Side-chain changes in a nanobody against a Microvirga DUF6538 protein

The target is a DUF6538 domain-containing protein from Microvirga, or possibly one domain of it: MVLKMASPWKDPKSGVFYLRVRVPTDLRAKVKGQTIGLPIGDKIVQAKAGETVKASLRTRDPREAKVRFSTALTALNDYWEAVRKGSQRLS

The starting binder is a nanobody (VHH): QVQLVESGGGLVQAGGSLRLSCGASGTIVSKYNMGWYRQASGKQRELVASIYRKGLFVYADSVKGRFTISRDNAKNTVYLQMNSLKPEDTAVYYCKADIGRGLKLYSYWGQGTQVTVSS

Predicted structure:
């Protein structure tokens, strides 16, 4: 089994890089109907939480794309964890 | 002891604006993931907007573009700016502060503030 890490995806027409990651299967129903604002560079890029989250990294530079992807992915993974913890009954 | 107090609710005409405030005592809001929830009569409490410590925002699709959550660390306060209000936005609005410790989530709620939007 080969584990693949998510990475920026380059749109061949525009040359712009995107974050495109799957919403974890266990969370899809919980995040349906929400729009997520990802911190990308100096701006917030909004994306709907469908089966995937897709957001422009707002750059054609692959080195800048990797940095922005890492920052946005870290924030997104932190959000996934918060949603999972909120599913557990604490009271 | 963490306490959250909402203010800024009231009666407003459709198309109008309100700004809700959530002041915290006994803690610093920047340590928490902060959110606004609302509950209309006879319905379940639902997420409106949240702001996460790592700069991620979440909005319900029904309020995206109309509502804005923000945090002022100097005033230890979280805001919900509500524009282009609709009668469907009528609800009690609650502030929530979440902090994760290991695998557990600790949540604190305010008492709520009523927002009523008339047509």

The site spans a target helix, including A75, D78, Y79, A82 and K85, and neighbouring strands carrying Q34 to P39 and I44. The nanobody's CDR2 loop bridges the two, with Y52, K54 and L56 against the helix, while F57 and Y59 form backbone hydrogen bonds with target G37 and T35. CDR3 reaches target K85. Numbering runs sequentially along each chain and follows no antibody scheme.

All structures and outcomes here are computed predictions about the interface, not measurements. Each mutant is built from and compared with the reference, meaning the best design so far.

What happens when N33F in CDR1 is combined with G55L in CDR2? Computed binding goes down sharply. In the reference, N33 only grazes target A82, and G55 lies at the edge of contact with target G37, P39 and I44. The mutant has no reliable placement on the target. The larger side chains may lack room, though either edit could be responsible.

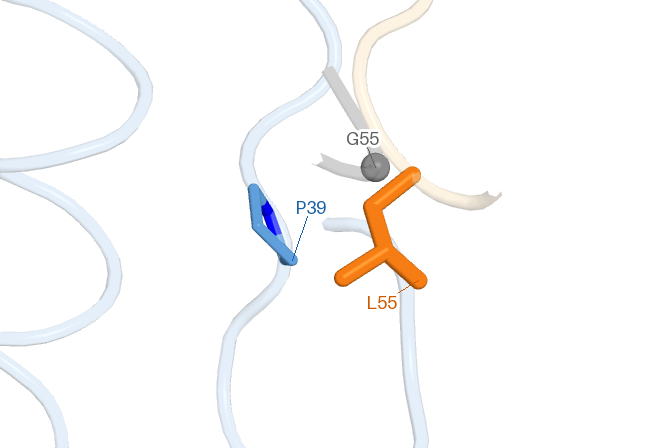
G55L is laid onto the reference pose near target P39, with the old side chain gray, the new one orange and target residues blue. Here and below, any dashes link polar atoms that lie close in one sampled model; the text follows the consensus of the predictions, so the two can differ.

How does the CDR3 pair G100I and L103G fare? Predicted affinity is higher, and this mutant becomes the reference. G100 scarcely reaches target K85, whereas I100 rests against target E81 and K85, whose side chains offer nonpolar stems beneath their charged tips. L103 only brushes target K85 and Q88, while G103 makes a backbone hydrogen bond to K85. Elsewhere, binder L56 gains contact with target L38, and binder K64 loses its packing against target Q46. Added packing and a more flexible backbone may both help, but their contributions cannot be separated.

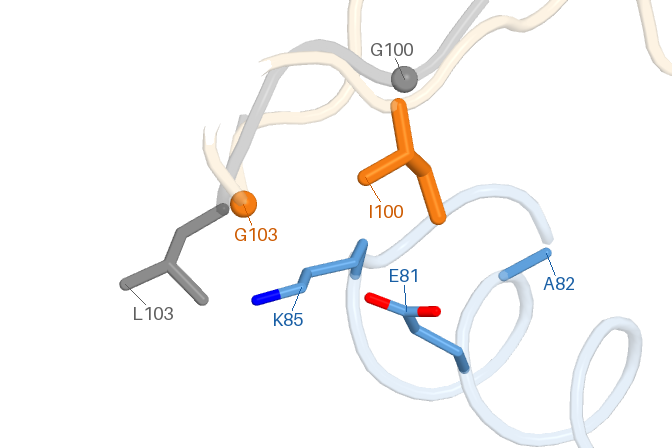
G100I and L103G are shown with target E81, A82 and K85.

What does R53T in CDR2 do? It makes predicted affinity much lower. R53 forms a salt bridge with D78 on the target helix, which short, neutral threonine cannot replace, and no dependable bound structure emerges. The missing bridge may contribute, but it need not explain a drop this large.

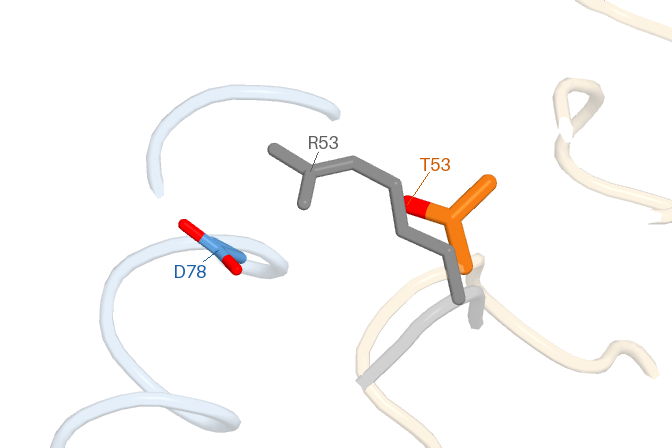
R53T is shown beside target D78.

And if the edit at that position is R53N? Computed binding is about the same, so the reference keeps R53. The salt bridge with target D78 gives way to a faint contact from N53, and the binder shifts on the target. The bridge therefore seems dispensable, and the contacts do not explain why asparagine and threonine differ so much.

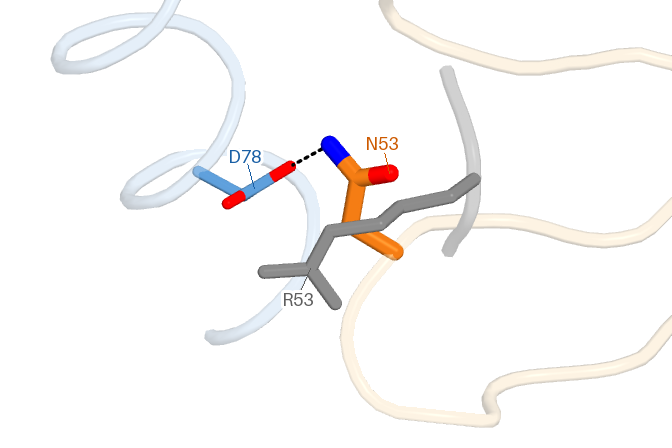
R53N is shown beside target D78.

What follows from making L56K and F57T together in CDR2? Computed binding goes down steeply. L56 sits in a hydrophobic patch formed by target I36, L38, A75, L76 and Y79, while F57 pairs its backbone with target G37 and leans on I44. The mutant cannot be positioned with confidence. Burying lysine's charge in that patch is a plausible cost, although threonine may add its own.

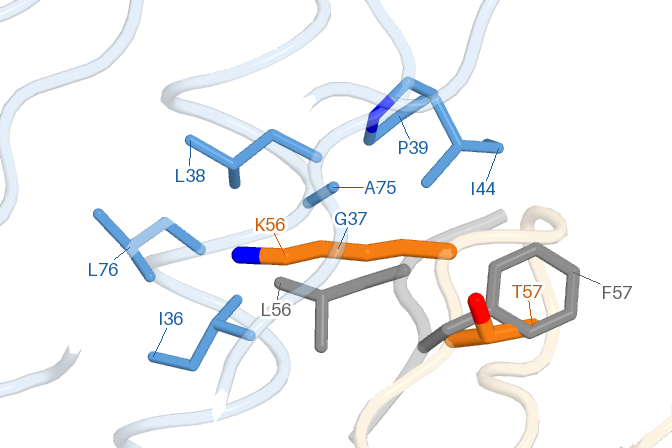
L56K and F57T are overlaid on the reference pose with target I36, G37, L38, P39, I44, A75 and L76.

How does the design respond to Y52T with F57S? Predicted affinity is far lower. These CDR2 edits replace two aromatic rings with small polar groups: Y52 lies against target Y79 and A82, and F57 against target I44. No convincing complex is predicted, possibly because nonpolar contact is lost on both helix and strand.

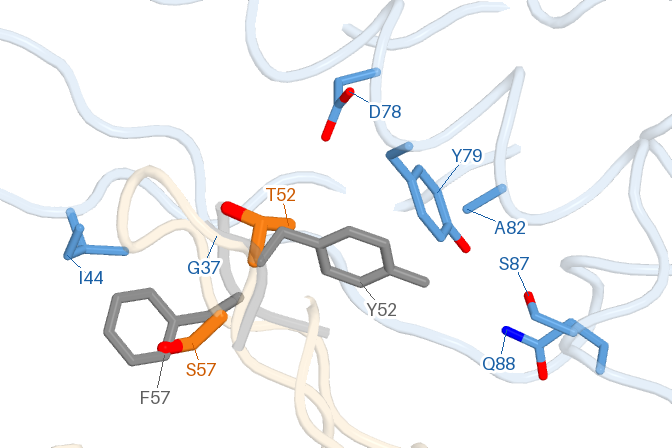
Y52T and F57S are laid onto the reference pose among target G37, I44, D78, Y79, A82, S87 and Q88.

What about Y52V alone? Computed binding goes down by a wide margin, and the binder's placement becomes uncertain. Valine is hydrophobic, but probably too short to cover target Y79 and A82 as the tyrosine ring does. This single edit shows that position 52 matters even with F57 intact.

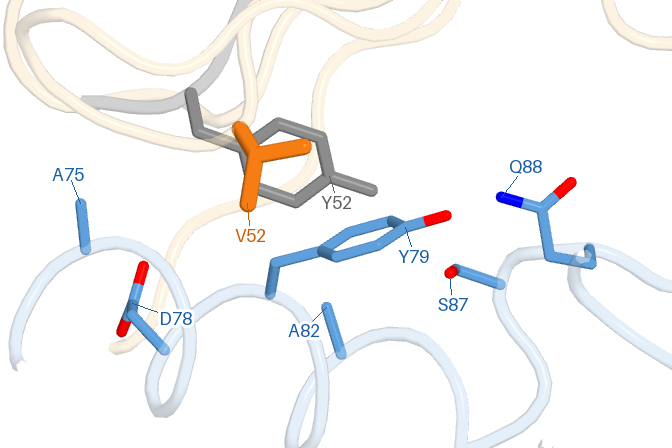
Y52V is overlaid on the reference pose with target A75, D78, Y79, A82, S87 and Q88.

What is the effect of G103I in CDR3? Predicted affinity is much lower. G103 hydrogen-bonds through its backbone to target K85, and the mutant yields no trustworthy bound arrangement. Isoleucine branches close to the backbone and may disfavor a loop shape that glycine adopts easily. Bulk alone is an incomplete explanation, since the starting design accommodates leucine here.

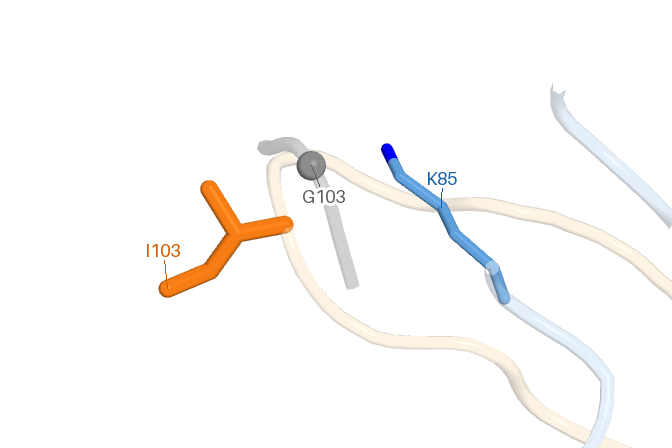
G103I is shown with target K85.

Where does N33R in CDR1, paired with G103Q in CDR3, lead? Computed binding goes down. In the reference, N33 skims target D78 and A82, and G103 bonds to target K85. The mutant docks differently, with R33 hydrogen-bonded to the backbone of target G37 and Q103 against target K30. These new contacts apparently do not make up for leaving the earlier arrangement.

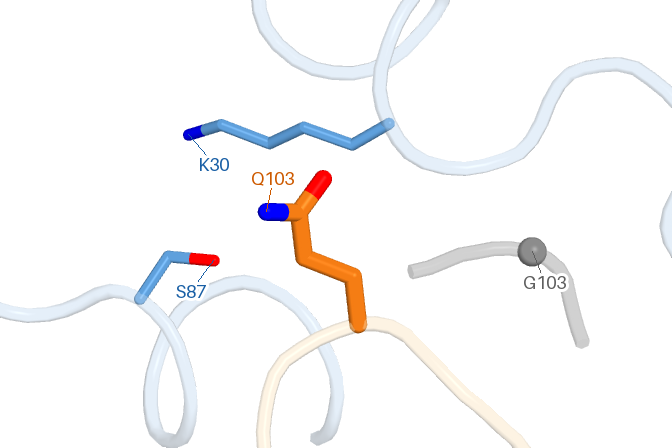
G103Q is shown with target K30 and S87, with the earlier binder laid onto the new pose.

How do F57L in CDR2 and L105D in CDR3 perform together? Predicted affinity is lower. L57 keeps both the backbone bond to target G37 and the contact with I44. D105 stays against target K85, as leucine does, and adds a salt bridge to target R89. The contacts do not explain the decline, though the cost of stripping water from aspartate might outweigh the new bridge.

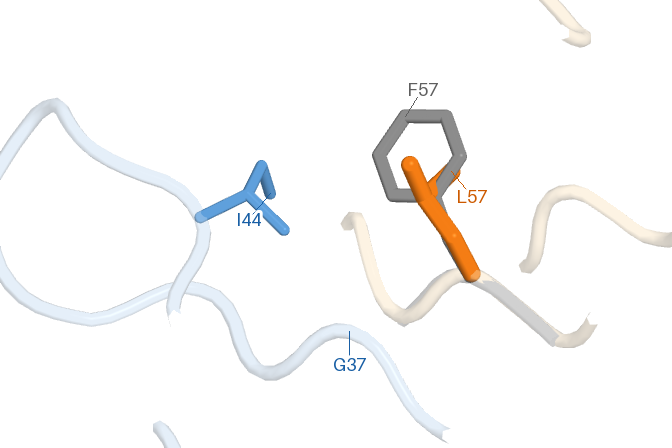
F57L is shown with target G37 and I44.

What does the single CDR2 edit L56R bring? Computed binding goes down heavily, with no credible docking for the mutant. Leucine fits among target I36, L38, A75, L76 and Y79. Arginine is longer and charged, and these residues offer it no opposite charge, so it probably suits the patch in neither shape nor chemistry.

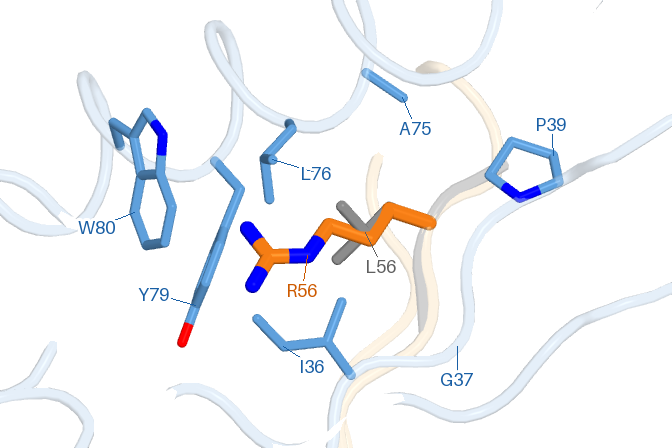
L56R is laid onto the reference pose among target I36, G37, P39, A75, L76, Y79 and W80.

What happens with G55S and F57V, both in CDR2? Predicted affinity is far lower. G55 lightly touches target G37, P39 and I44, and F57 engages G37 and I44, but the mutant's contacts cannot be reliably assigned. Even serine may disturb a turn suited to glycine, or valine may cover I44 poorly. The pair does not distinguish these possibilities.

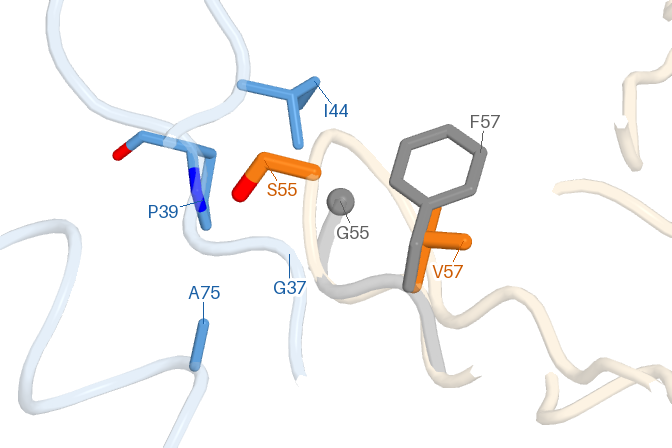
G55S and F57V are overlaid on the reference pose with target G37, P39, I44 and A75.

How does N33K in CDR1 compare with the reference? Its computed binding goes down a long way. N33 makes only marginal contact with target D78 and A82, yet lysine leaves the complex without a well-defined structure. Although D78 offers an opposite charge nearby, the space may be too tight for a long side chain.

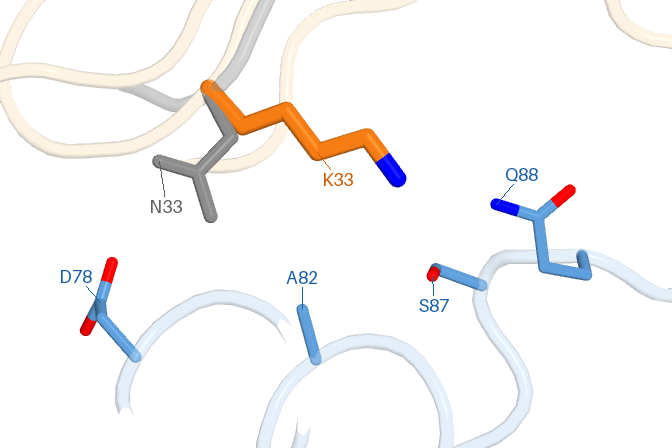
N33K is laid onto the reference pose near target D78, A82, S87 and Q88.

What if N33L in CDR1 accompanies V58I in CDR2? Predicted affinity is much lower. Leucine removes the polar amide near target D78 and A82, while isoleucine enlarges a side chain resting on target Q34 and Y79. With no reliable model of the bound mutant, neither lost polarity nor crowding can be singled out.

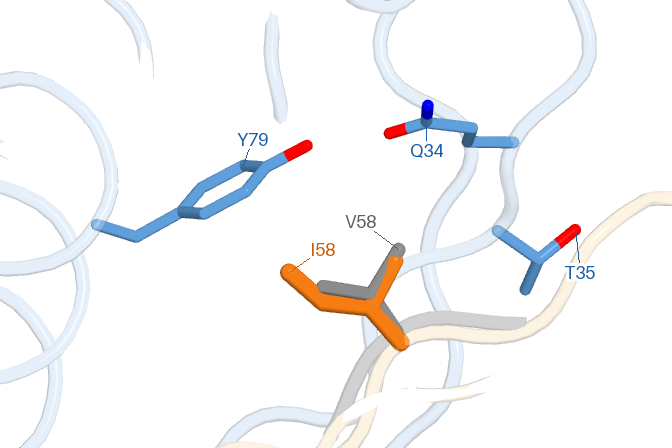
V58I is overlaid on the reference pose with target Q34, T35 and Y79.

What comes of L56E in CDR2? Computed binding goes down drastically. Glutamate brings a negative charge to the position that contacts target I36, L38, A75, L76 and Y79, and no secure placement is found. Since both signs of charge fare poorly, the likely requirement is a nonpolar side chain.

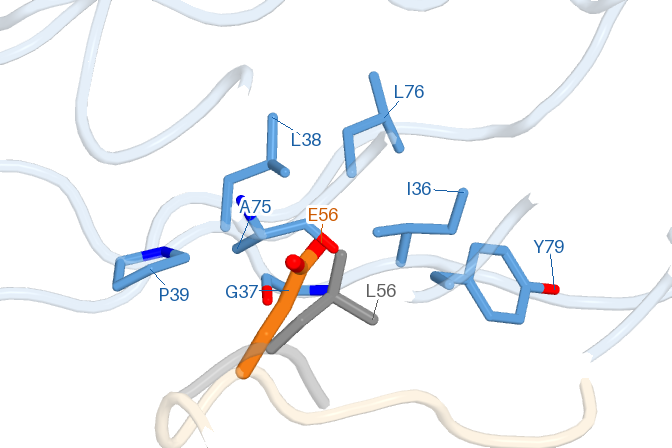
L56E is laid onto the reference pose among target I36, G37, L38, P39, A75, L76 and Y79.

How does G55Y fare on its own? Predicted affinity is far lower. Glycine just reaches target G37, P39 and I44, and with tyrosine the bound position is unresolved. This part of CDR2 probably needs glycine's small size or backbone freedom, which would also fit the mutants containing G55L and G55S.

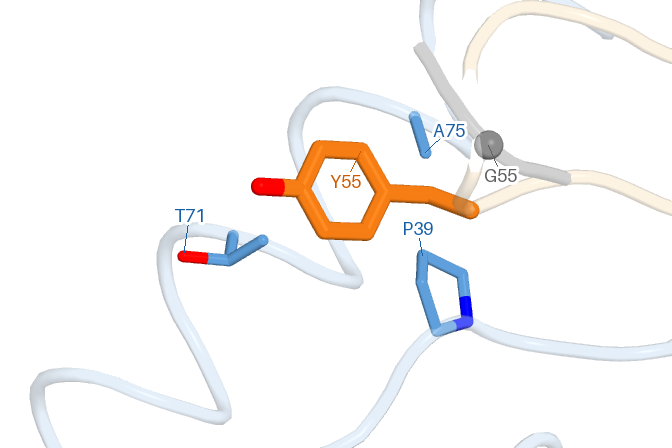
G55Y is overlaid on the reference pose with target P39, T71 and A75.

What does K54R in CDR2 change? Computed binding goes up, and R54 joins I100 and G103 in the reference. Both lysine and arginine lie along T74, A75 and D78 of the target helix, so the contacts alone do not explain the gain. Arginine's broad, flat charged group may fit the surface around acidic D78 better.

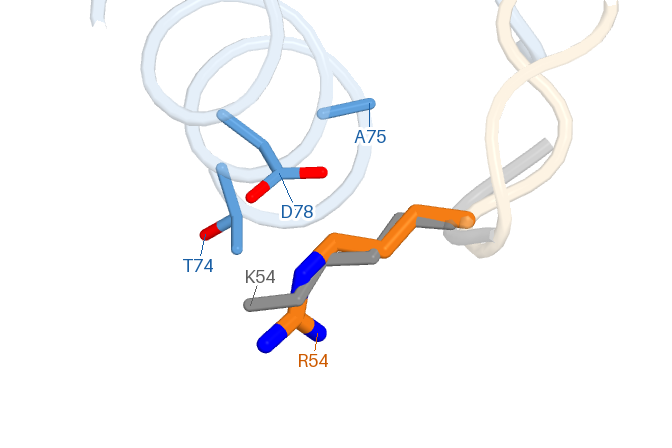
K54R is shown with target T74, A75 and D78.

What results from the adjacent CDR2 edits F57L and V58L? Predicted affinity is higher, and both pass into the reference. L57 preserves the backbone bond to target G37 and the packing on I44, while position 58 leaves target Q34 and Y79 for L90, in the loop beyond the helix. Binder N33 gains hydrogen bonds to target S87 and Q88, and binder framework residue Y37 gains one to Q88. In exchange, binder Y59 loses its backbone bond to target T35, and binder D61 loses its backbone bond and packing with target G33. Engaging the loop seems to outweigh those losses. The contact changes point toward V58L, but it is not tested alone.

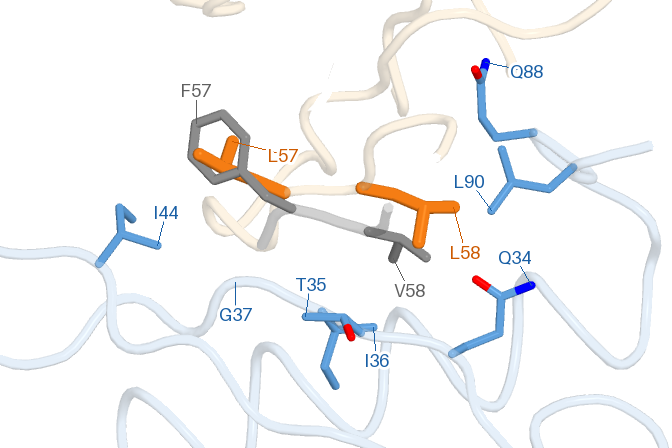
F57L and V58L are shown with target Q34, T35, I36, G37, I44, Q88 and L90.

What is the outcome of N33D in CDR1 with R53T in CDR2? Predicted affinity is essentially unchanged, and neither edit is kept. D33, similar in shape to asparagine, retains the hydrogen bonds to target S87 and Q88. T53 gives up the salt bridge and only grazes target D78. Binder L105 gains packing on target G86, while binder L47 and R54 lose theirs on target Q88 and D78, respectively. The contrast with R53T alone in an earlier reference suggests that its effect depends on the surrounding sequence.

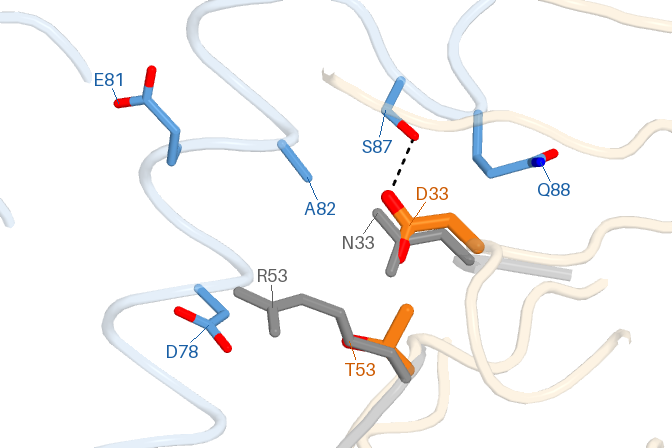
N33D and R53T are shown with target D78, E81, A82, S87 and Q88.

The best design overall carries K54R, F57L, V58L, G100I and L103G, with a confidently modelled interface and far higher predicted affinity than the start: QVQLVESGGGLVQAGGSLRLSCGASGTIVSKYNMGWYRQASGKQRELVASIYRRGLLLYADSVKGRFTISRDNAKNTVYLQMNSLKPEDTAVYYCKADIIRGGKLYSYWGQGTQVTVSS

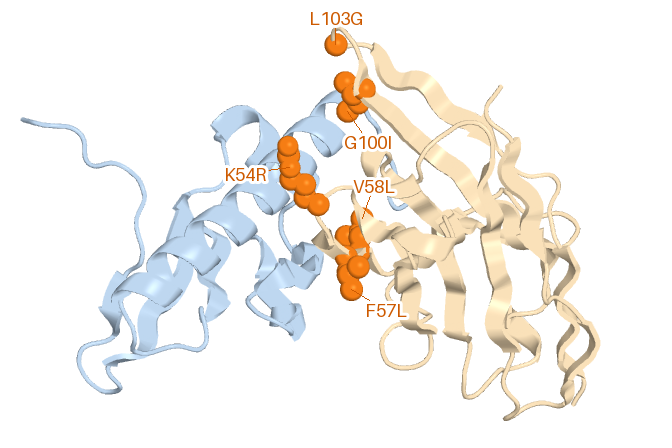
The whole final complex is shown with the target pale blue, the binder pale orange and the side chains that differ from the start as orange spheres.

Against this target, the predictions favor a nonpolar CDR2 core: leucine at 56 in the patch between helix and strand, tyrosine at 52 against target Y79 and A82, and leucine or phenylalanine at 57, covering target I44 while the backbone pairs with G37. Along the helix they favor arginine at 54, which forms a salt bridge with target D78, and the combination of isoleucine at 100 and glycine at 103 beside target K85.

The target's terminal loop supplies another surface. With leucine at both 57 and 58, binder L47 and L58 meet target L90, and binder N33, Y37, S50 and D98 hydrogen-bond to target Q88. Position 33 appears to suit a short polar side chain, such as asparagine or aspartate, while arginine at 53 is replaceable in some settings. The predictions argue against charge at 56, small residues at 52, larger residues at 33, and replacing the glycines at 55 and 103.